# Side-chain substitutions in a nanobody directed at a SnoaL-like protein

The site on this SnoaL-like domain-containing protein from Actinomycetes posed a problem of mixed chemistry. Its helices, strands and loops placed aliphatic and aromatic side chains among charges of both signs, so a binder had to cover nonpolar surface without stranding charged groups away from water. All structures and binding effects described here were computed, and none is an experimental finding.

Target sequence: MSNKDVVAGFFAAGEADDVAAAIAHFAEDGVWIAAEGPEPGTTYRKPAMSELLTKLITVRKEYEAKGVKIAYGDLVEAGDKVYLEIVISLDGKVLDRSVDVFTVVDGRIAVKDVYRKA

Starting nanobody (VHH) sequence: EVQLVESGGGLVQAGGSLRLSCVASGIDFFVALLAWYRQPPGNERDWVATIFFSSTNYADSVKGRFTVSRDNAKNTLYLQMNSLEPEDTATYYCWDFLNDIWGQGTLVTVSS

Structure prediction before any mutation:
Amino acid sequence: MSNKDVVAGFFAAGEADDVAAAIAHFAEDGVWIAAEGPEPGTTYRKPAMSELLTKLITVRKEYEAKGVKIAYGDLVEAGDKVYLEIVISLDGKVLDRSVDVFTVVDGRIAVKDVYRKA
Amino acid sequence: EVQLVESGGGLVQAGGSLRLSCVASGIDFFVALLAWYRQPPGNERDWVATIFFSSTNYADSVKGRFTVSRDNAKNTLYLQMNSLEPEDTATYYCWDFLNDIWGQGTLVTVSS
Repeated sequence: MSNKDVVAGFFAAGEADDVAAAIAHFAEDGVWIAAEGPEPGTTYRKPAMSELLTKLITVRKEYEAKGVKIAYGDLVEAGDKVYLEIVISLDGKVLDRSVDVFTVVDGRIAVKDVYRKA
Repeated sequence: EVQLVESGGGLVQAGGSLRLSCVASGIDFFVALLAWYRQPPGNERDWVATIFFSSTNYADSVKGRFTVSRDNAKNTLYLQMNSLEPEDTATYYCWDFLNDIWGQGTLVTVSS
């Protein structure tokens, strides 16, 4: 299973609303680092990242029901990193652009690092 | 119970500056899509600016003069308005996209 396949599995579980399965892709000491907050960003460990993902799934559904589009780019693997561009739009107008950078070690996500264009 | 309350409007001379605030309750600011609109006297509401996470977008008529920002810790949305022109005269509203909730508005009058 490639590092890309691990990350794809994380997103597939999230799209299926299966928070437990999605978070199981993280290593036990894995971290999700938000774009916001002081260097390196607000950092979530497993219990807190499960709560965060639950909230993001709920909000995603509400936004999509109101016409927001979320476009995922292709997963790009380079060494132990996997990169994903995400563009969020409404009525053809871009609302947000971000890049997720995943570090994958031994088949588990060690770091999900989020970068967001201002 | 989602509520938005605008403040900071008033009378200002052309070329002047004004900062509007919108204090929100019942909204998770981290994930909120928020906007400023304005309604000139006798006209419809026009979009002014949008903020979502750290991304901002502006109507062409205000680009370079207005800046939208927010303070998540204070649940407050701001609109800094510089180089004001008489055509900026309007009631300014903040709006939360997800809940489709508007504030009561704050009047800005720009004198020539």

Numbering was sequential along each chain rather than by an antibody scheme. Substitutions were made in the binder, on the best design so far (the baseline), and their contact partners were target residues.

## 1. F30I+L33I

In CDR1, F30 lay against target L52, while L33 contacted target Y63 and hydrogen-bonded to it through the backbone. Set against the starting design, the variant was predicted to be a stronger binder and became the baseline. I30 had no stable partner, but I33 kept the Y63 interactions and reached L95. Binder S54 gained a hydrogen bond to target E36. These gains may have outweighed the losses, which included the bond from binder S55 to the target K117 backbone.

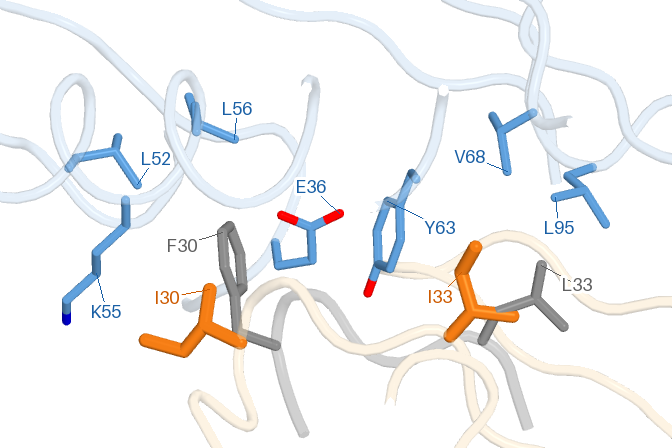
L33I and F30I near target L52, Y63 and L95, with old side chains gray, new ones orange and target residues blue. Throughout, dashed lines are the polar contacts of just the one model drawn; the discussion ignores those that don't recur across predictions.

## 2. D28W+S54K

D28 touched target K55, and S54 in CDR2 hydrogen-bonded to target E36. When the pair was modeled, the complex was destabilized, and the baseline stood. W28 spread across helical L52, K55, L56 and V59, and K54 met A118. Hydrogen bonds to target E36, D96 and V94 disappeared, a cost that the larger nonpolar contact apparently did not cover here.

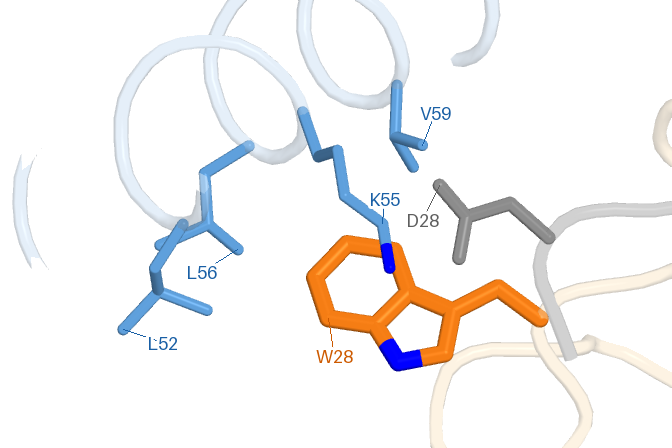
D28W beside target L52, K55, L56 and V59.

## 3. I33N+T50S+F52M+S54D

I33 contacted target Y63 and L95, T50 grazed L95, F52 rested on Y63, I88 and D96, and S54 bonded to E36. With these substitutions introduced, binding was predicted to weaken greatly, and no reliable pose emerged. A polar group at position 33, a lost ring at 52 or an acid near target E36 could each have contributed.

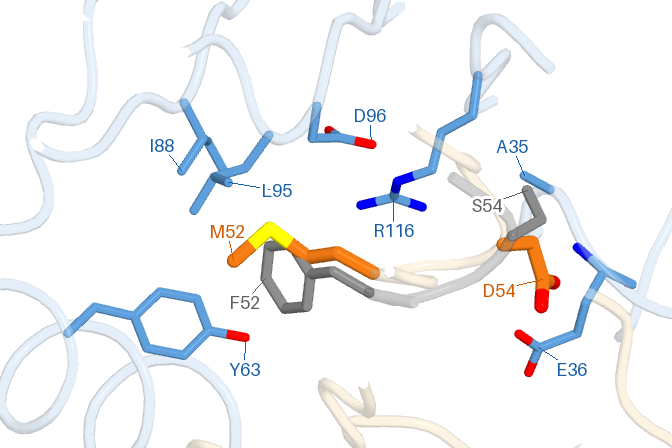
F52M and S54D with target E36, Y63, I88 and D96.

## 4. S55A+N57S

In CDR2, S55 hydrogen-bonded to target D96, and N57 to the target V94 backbone. Making both substitutions lowered predicted binding. A55 still touched D96 but lacked a hydroxyl, S57 found no lasting partner, and binder S54 lost a bond to target E36. Polar contacts had been removed without replacement, which probably explained the decline.

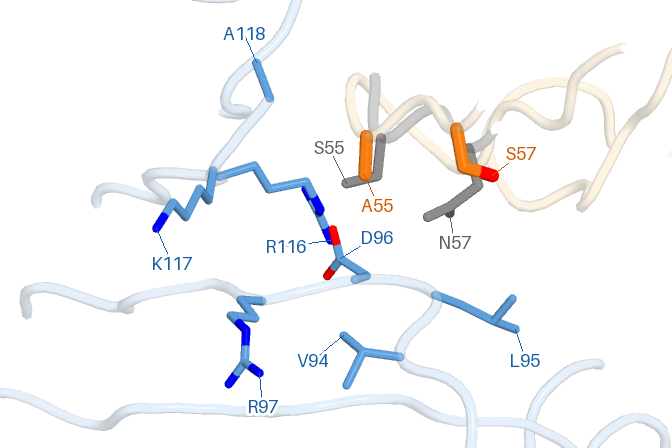
S55A and N57S near target V94, L95 and D96.

## 5. F52Y+S54I+F97Y+L98F

F52 contacted target Y63, I88 and D96, and S54 bonded to E36. In CDR3, F97 sat among target Y63, K66, V68 and L90, with L98 against E62 and Y63. Predicted affinity fell sharply for the modified binder, which could not be placed with confidence. Added hydroxyls and bulk may have fitted poorly around target Y63, but no single cause was isolated.

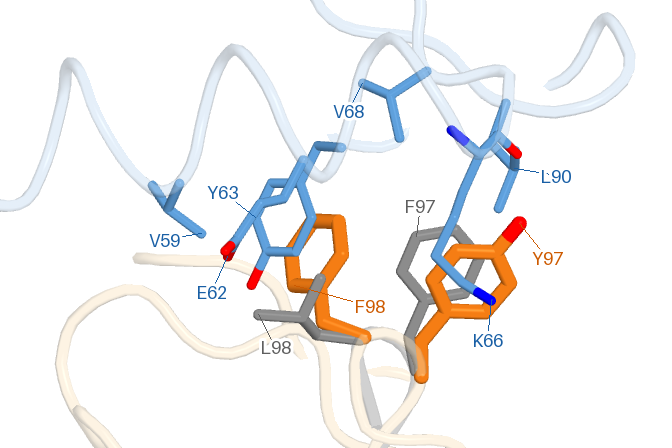
F97Y and L98F near target E62, Y63, K66 and V68, with the variant superimposed on the earlier design's pose.

## 6. N57F+L98F

N57 bonded to the target V94 backbone, and L98 contacted target E62 and Y63. Against the baseline, this variant was predicted to be a much weaker binder. F57 met K93 and L95, and F98 extended to V59, but binder S54 lost all contact with target E36. The rings may have gained surface at the expense of CDR2 seating.

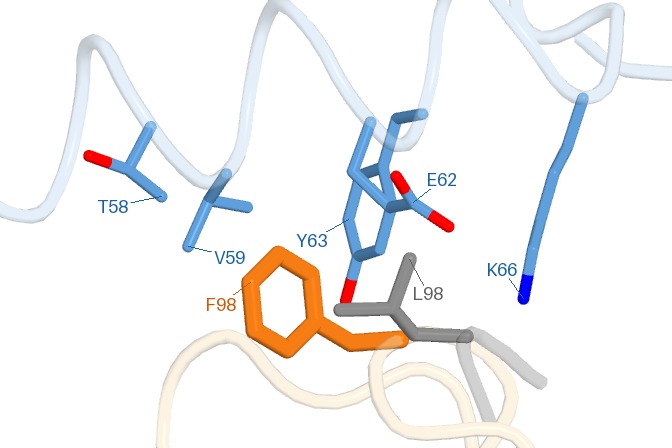
L98F beside target V59, E62 and Y63.

## 7. I33V+L98F

Both original residues touched target Y63, with I33 also reaching L95 and L98 reaching E62. In the model, the complex was strongly destabilized, and its geometry was uncertain. L98F had now appeared in three large declines, suggesting that a ring suited this position poorly, although it was never tested alone.

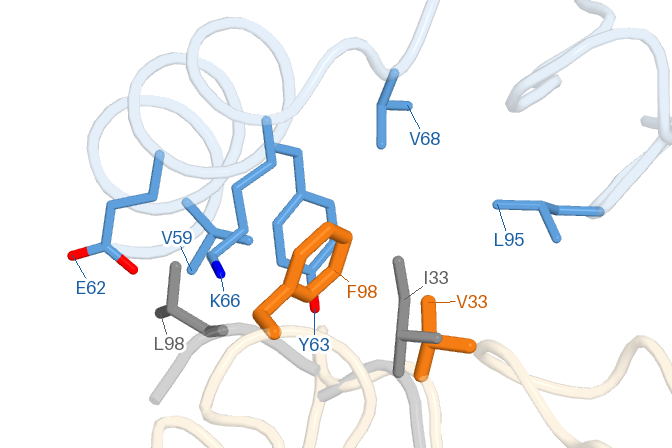
L98F and I33V near target E62, Y63 and L95.

## 8. I33W+F53D+S55Y+N57L

I33 lay against target Y63 and L95, F53 against R116, and S55 and N57 bonded to D96 and the V94 backbone, respectively. Introducing the set was predicted to weaken binding severely and left no dependable pose. Large rings at positions 33 and 55 may have crowded the interface, beyond what any pairing of D53 with target R116 could offset.

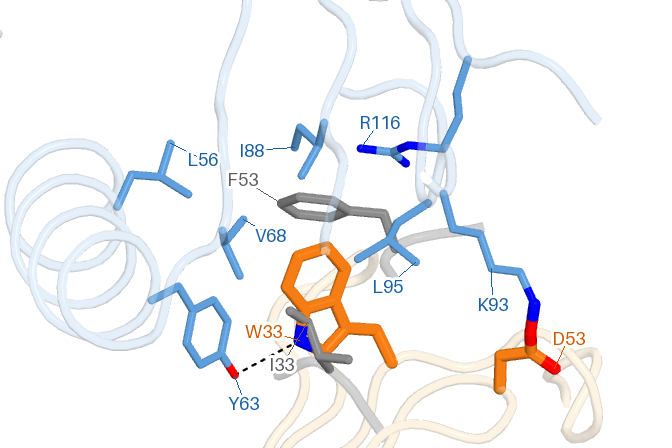
I33W and F53D with target Y63, L95 and R116.

## 9. A32L+F97M

A32 only skimmed target Y63, whereas F97 contacted Y63, K66, V68 and L90. Making these substitutions reduced predicted binding. L32 remained marginal, M97 kept the same partners, and binder N57 lost its bond to target V94. Flexible methionine may have filled this patch less well than a flat ring.

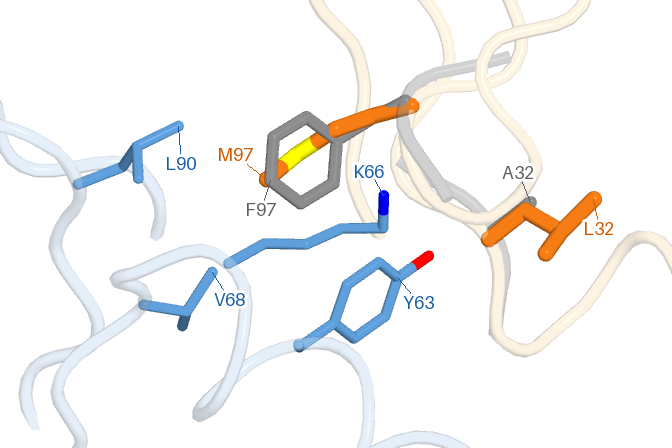
F97M and A32L near target Y63, K66, V68 and L90.

## 10. D28W+I30F+S54K+N57F

D28 touched target K55, I30 lacked a stable partner, and S54 and N57 bonded to E36 and the V94 backbone, respectively. With the binder so modified, predicted affinity rose, and this design became the baseline. W28 covered L52, K55, L56 and V59, F30 met E36, K54 met A118, and F57 lay on L95. Binder S55 traded target D96 for a bond to the L95 backbone.

Comparison with design 2 showed that I30F and N57F together turned an unfavorable pair into a favorable set. Their rings plausibly compensated for the lost hydrogen bonds.

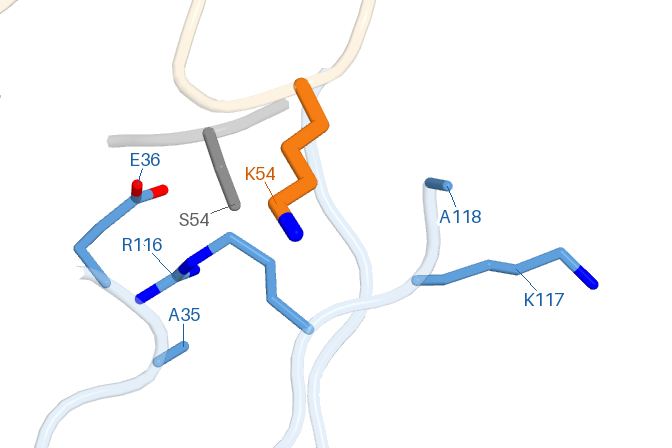
S54K near target E36, R116 and A118.

## 11. F52V+S55N+F57I+L98R

F52 contacted target I88, L95 and D96, S55 bonded to the L95 backbone, F57 touched L95, and L98 met E62 and Y63. The variant was predicted to be a far weaker binder than the new baseline. N55 kept the bond and R98 formed a salt bridge with E62, but V52 retained only L95 and I57 made just glancing contacts. The ion pair apparently could not replace the lost aromatic packing.

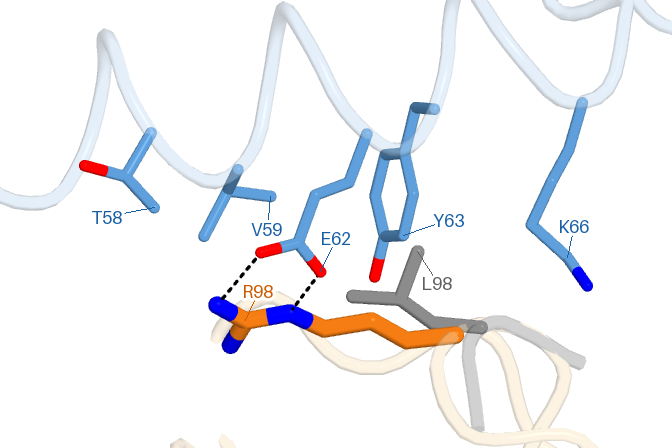
L98R beside target E62 and Y63.

## 12. W28D+V31M+K54I+F97W

W28 covered the target helix from L52 to V59, and V31 touched V59 and bonded to Y63 through its backbone. K54 met target A118, and F97 contacted Y63, K66, V68 and L90. When the set was modeled, the complex was greatly destabilized. D28 kept only a salt bridge with K55, although M31 added K55 and L56, I54 added R116, and W97 retained its partners. Losing the indole at position 28 was one plausible cause.

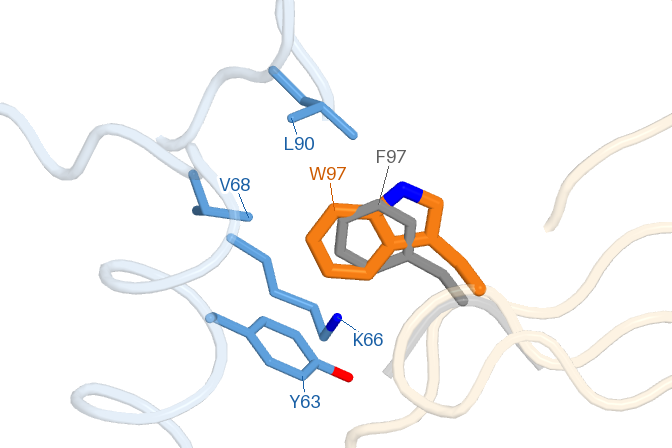
F97W among target Y63, K66, V68 and L90.

## 13. F30D+I33V+F52Y+F53E

F30 contacted target E36, I33 met Y63, F52 met I88, L95 and D96, and F53 met D96 and R116. With these changes introduced, binding was expected to weaken markedly. D30 had no lasting contact, V33 held Y63 only by its backbone bond, and Y52 lost I88. E53 formed a salt bridge with R116, but reduced packing and new acids near target E36 and D96 probably outweighed it.

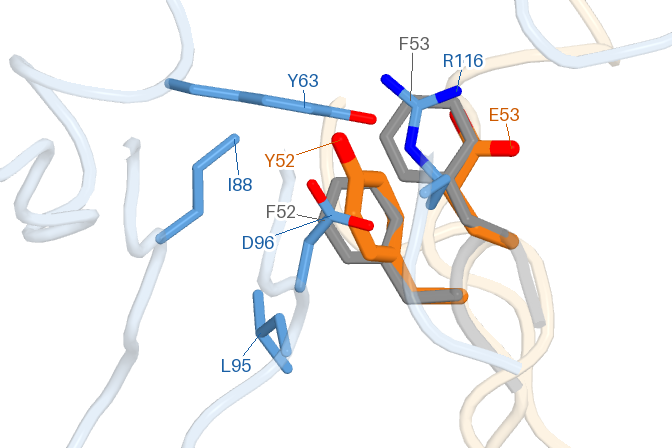
F52Y and F53E near target I88, L95, D96 and R116.

## 14. W28D+V31D+F57T

W28 lay across target L52, K55, L56 and V59, V31 touched V59, and F57 touched L95. Making all three substitutions sent predicted binding down steeply. Both aspartates formed salt bridges with K55, and D31 kept the backbone bond to Y63, while T57 only brushed V94. Charge pairing seemed a poor exchange for covering nonpolar surface.

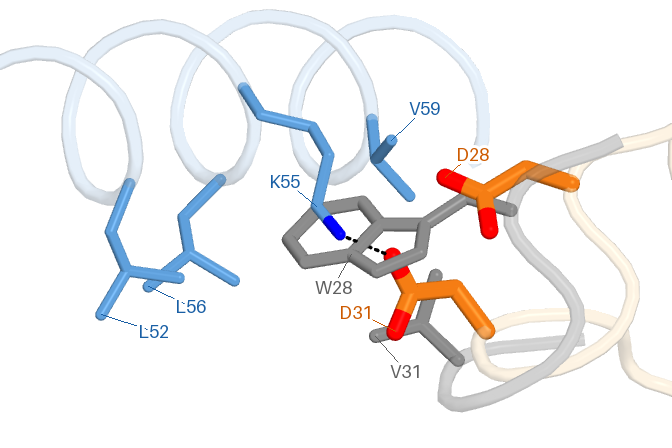
W28D and V31D beside target L52, K55, L56 and V59.

## 15. W28S+I33R+F53E+F57K

W28 contacted the target helix around K55, I33 met Y63, F53 met D96 and R116, and F57 met L95. Predicted affinity fell drastically after this modification, and no trustworthy pose was obtained. Replacing these hydrophobic side chains with polar or charged ones presumably removed too much packing at once.

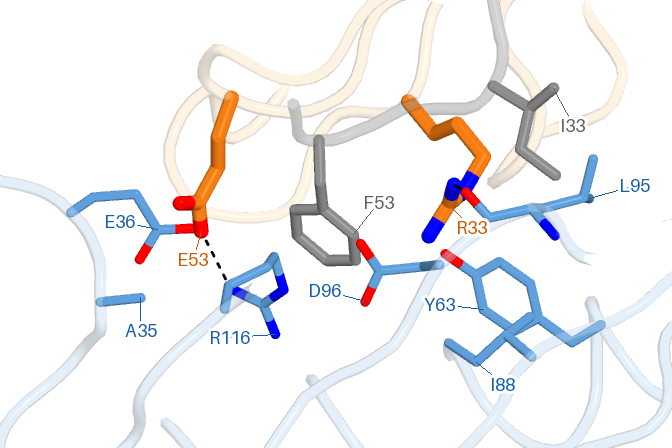
I33R and F53E with target Y63, L95, D96 and R116.

## 16. F53L+F57Y+F97D

F53 touched target D96 and R116, F57 touched L95, and F97 contacted Y63, K66, V68 and L90. Relative to the baseline, the variant was predicted to be a much weaker binder. The pose shifted, with L53 moving onto I88 and L95, Y57 grazing L90, and D97 keeping only a salt bridge with K66. Binder I33 lost its bond to target Y63. Removing the ring at position 97 may have released an anchor.

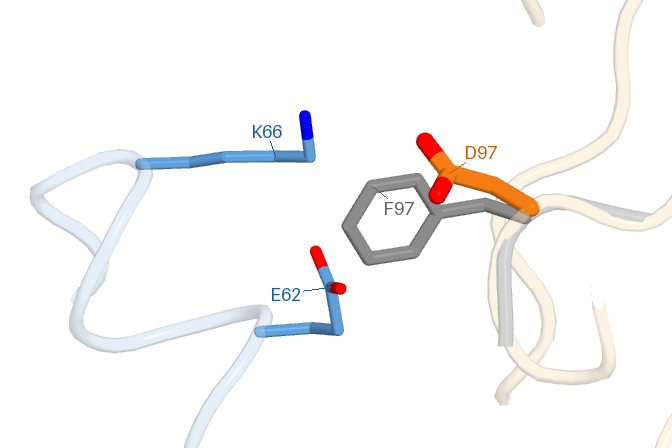
F97D near target E62 and K66, with the old binder superimposed on the new pose.

## 17. F52W+F53L+F57Y+L98D

F52, F53 and F57 together covered target I88, L95, D96 and R116, and L98 contacted E62 and Y63. Modeling the set strongly destabilized the complex, leaving its arrangement unresolved. The reshaped CDR2 may have fitted the strands poorly, and D98 may have repelled target E62.

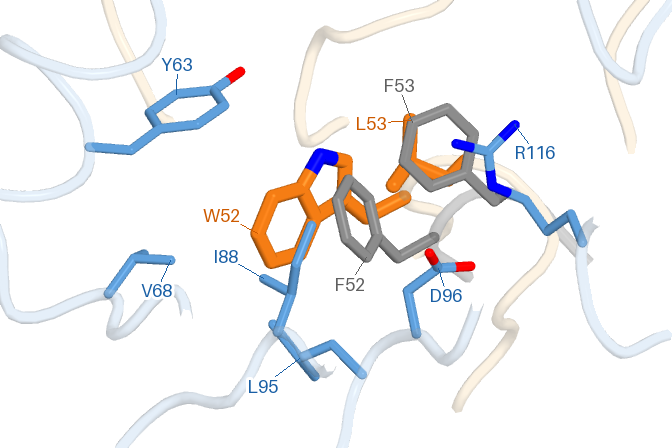
F52W and F53L near target I88, L95, D96 and R116.

## 18. F30Y+I33L+D100E

F30 contacted target E36, I33 touched and bonded to Y63, and D100 in CDR3 scarcely reached K66. Introducing these substitutions was predicted to improve binding, and they were carried forward. Y30 kept E36 and added a hydrogen bond to R116, L33 preserved the Y63 interactions, and the longer E100 formed a salt bridge with K66. Adding polar contacts without sacrificing packing was the likely benefit, though individual contributions were not separated.

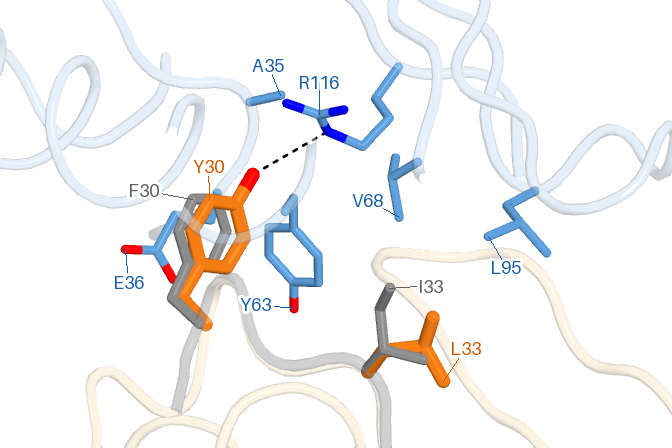
I33L and F30Y near target E36, Y63 and R116.

## What the predictions favored

Design 18 was the best overall, with a confidently modeled interface and far stronger predicted binding than the start. Its net changes were D28W+F30Y+S54K+N57F+D100E.

Final sequence: EVQLVESGGGLVQAGGSLRLSCVASGIWFYVALLAWYRQPPGNERDWVATIFFKSTFYADSVKGRFTVSRDNAKNTLYLQMNSLEPEDTATYYCWDFLNEIWGQGTLVTVSS

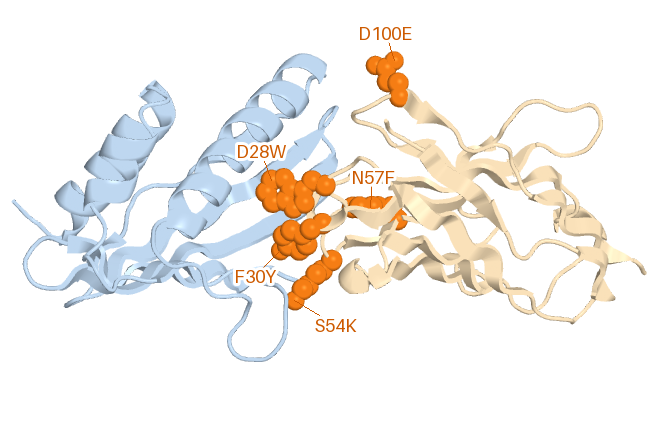
The final complex, with the target pale blue, the binder pale orange and side chains differing from the start shown as orange spheres.

The predictions favored broad nonpolar coverage, though every design combined substitutions, so single-position preferences remained inferences. Target Y63 was the hub, held by the backbones of binder V31 and L33 and by the side chains of L33, F97 and L98. Leucine or isoleucine suited position 33, phenylalanine 97, and leucine 98. On the target strands around I88, L95 and D96, phenylalanines at binder positions 52, 53 and 57 were favored, with S55 bonding to the backbone. Tryptophan at 28 suited the target helix from L52 to V59, but was favored alongside K54 only once F30 and F57 were present.

Polar additions were favored where they supplemented this packing, as with binder Y30 reaching target R116 and E100 reaching K66. The predictions argued against trading hydrophobic contacts for salt bridges, removing hydrogen bonds without compensation, placing a ring at binder position 98, or replacing the phenylalanines at 52 and 97, even with other aromatics.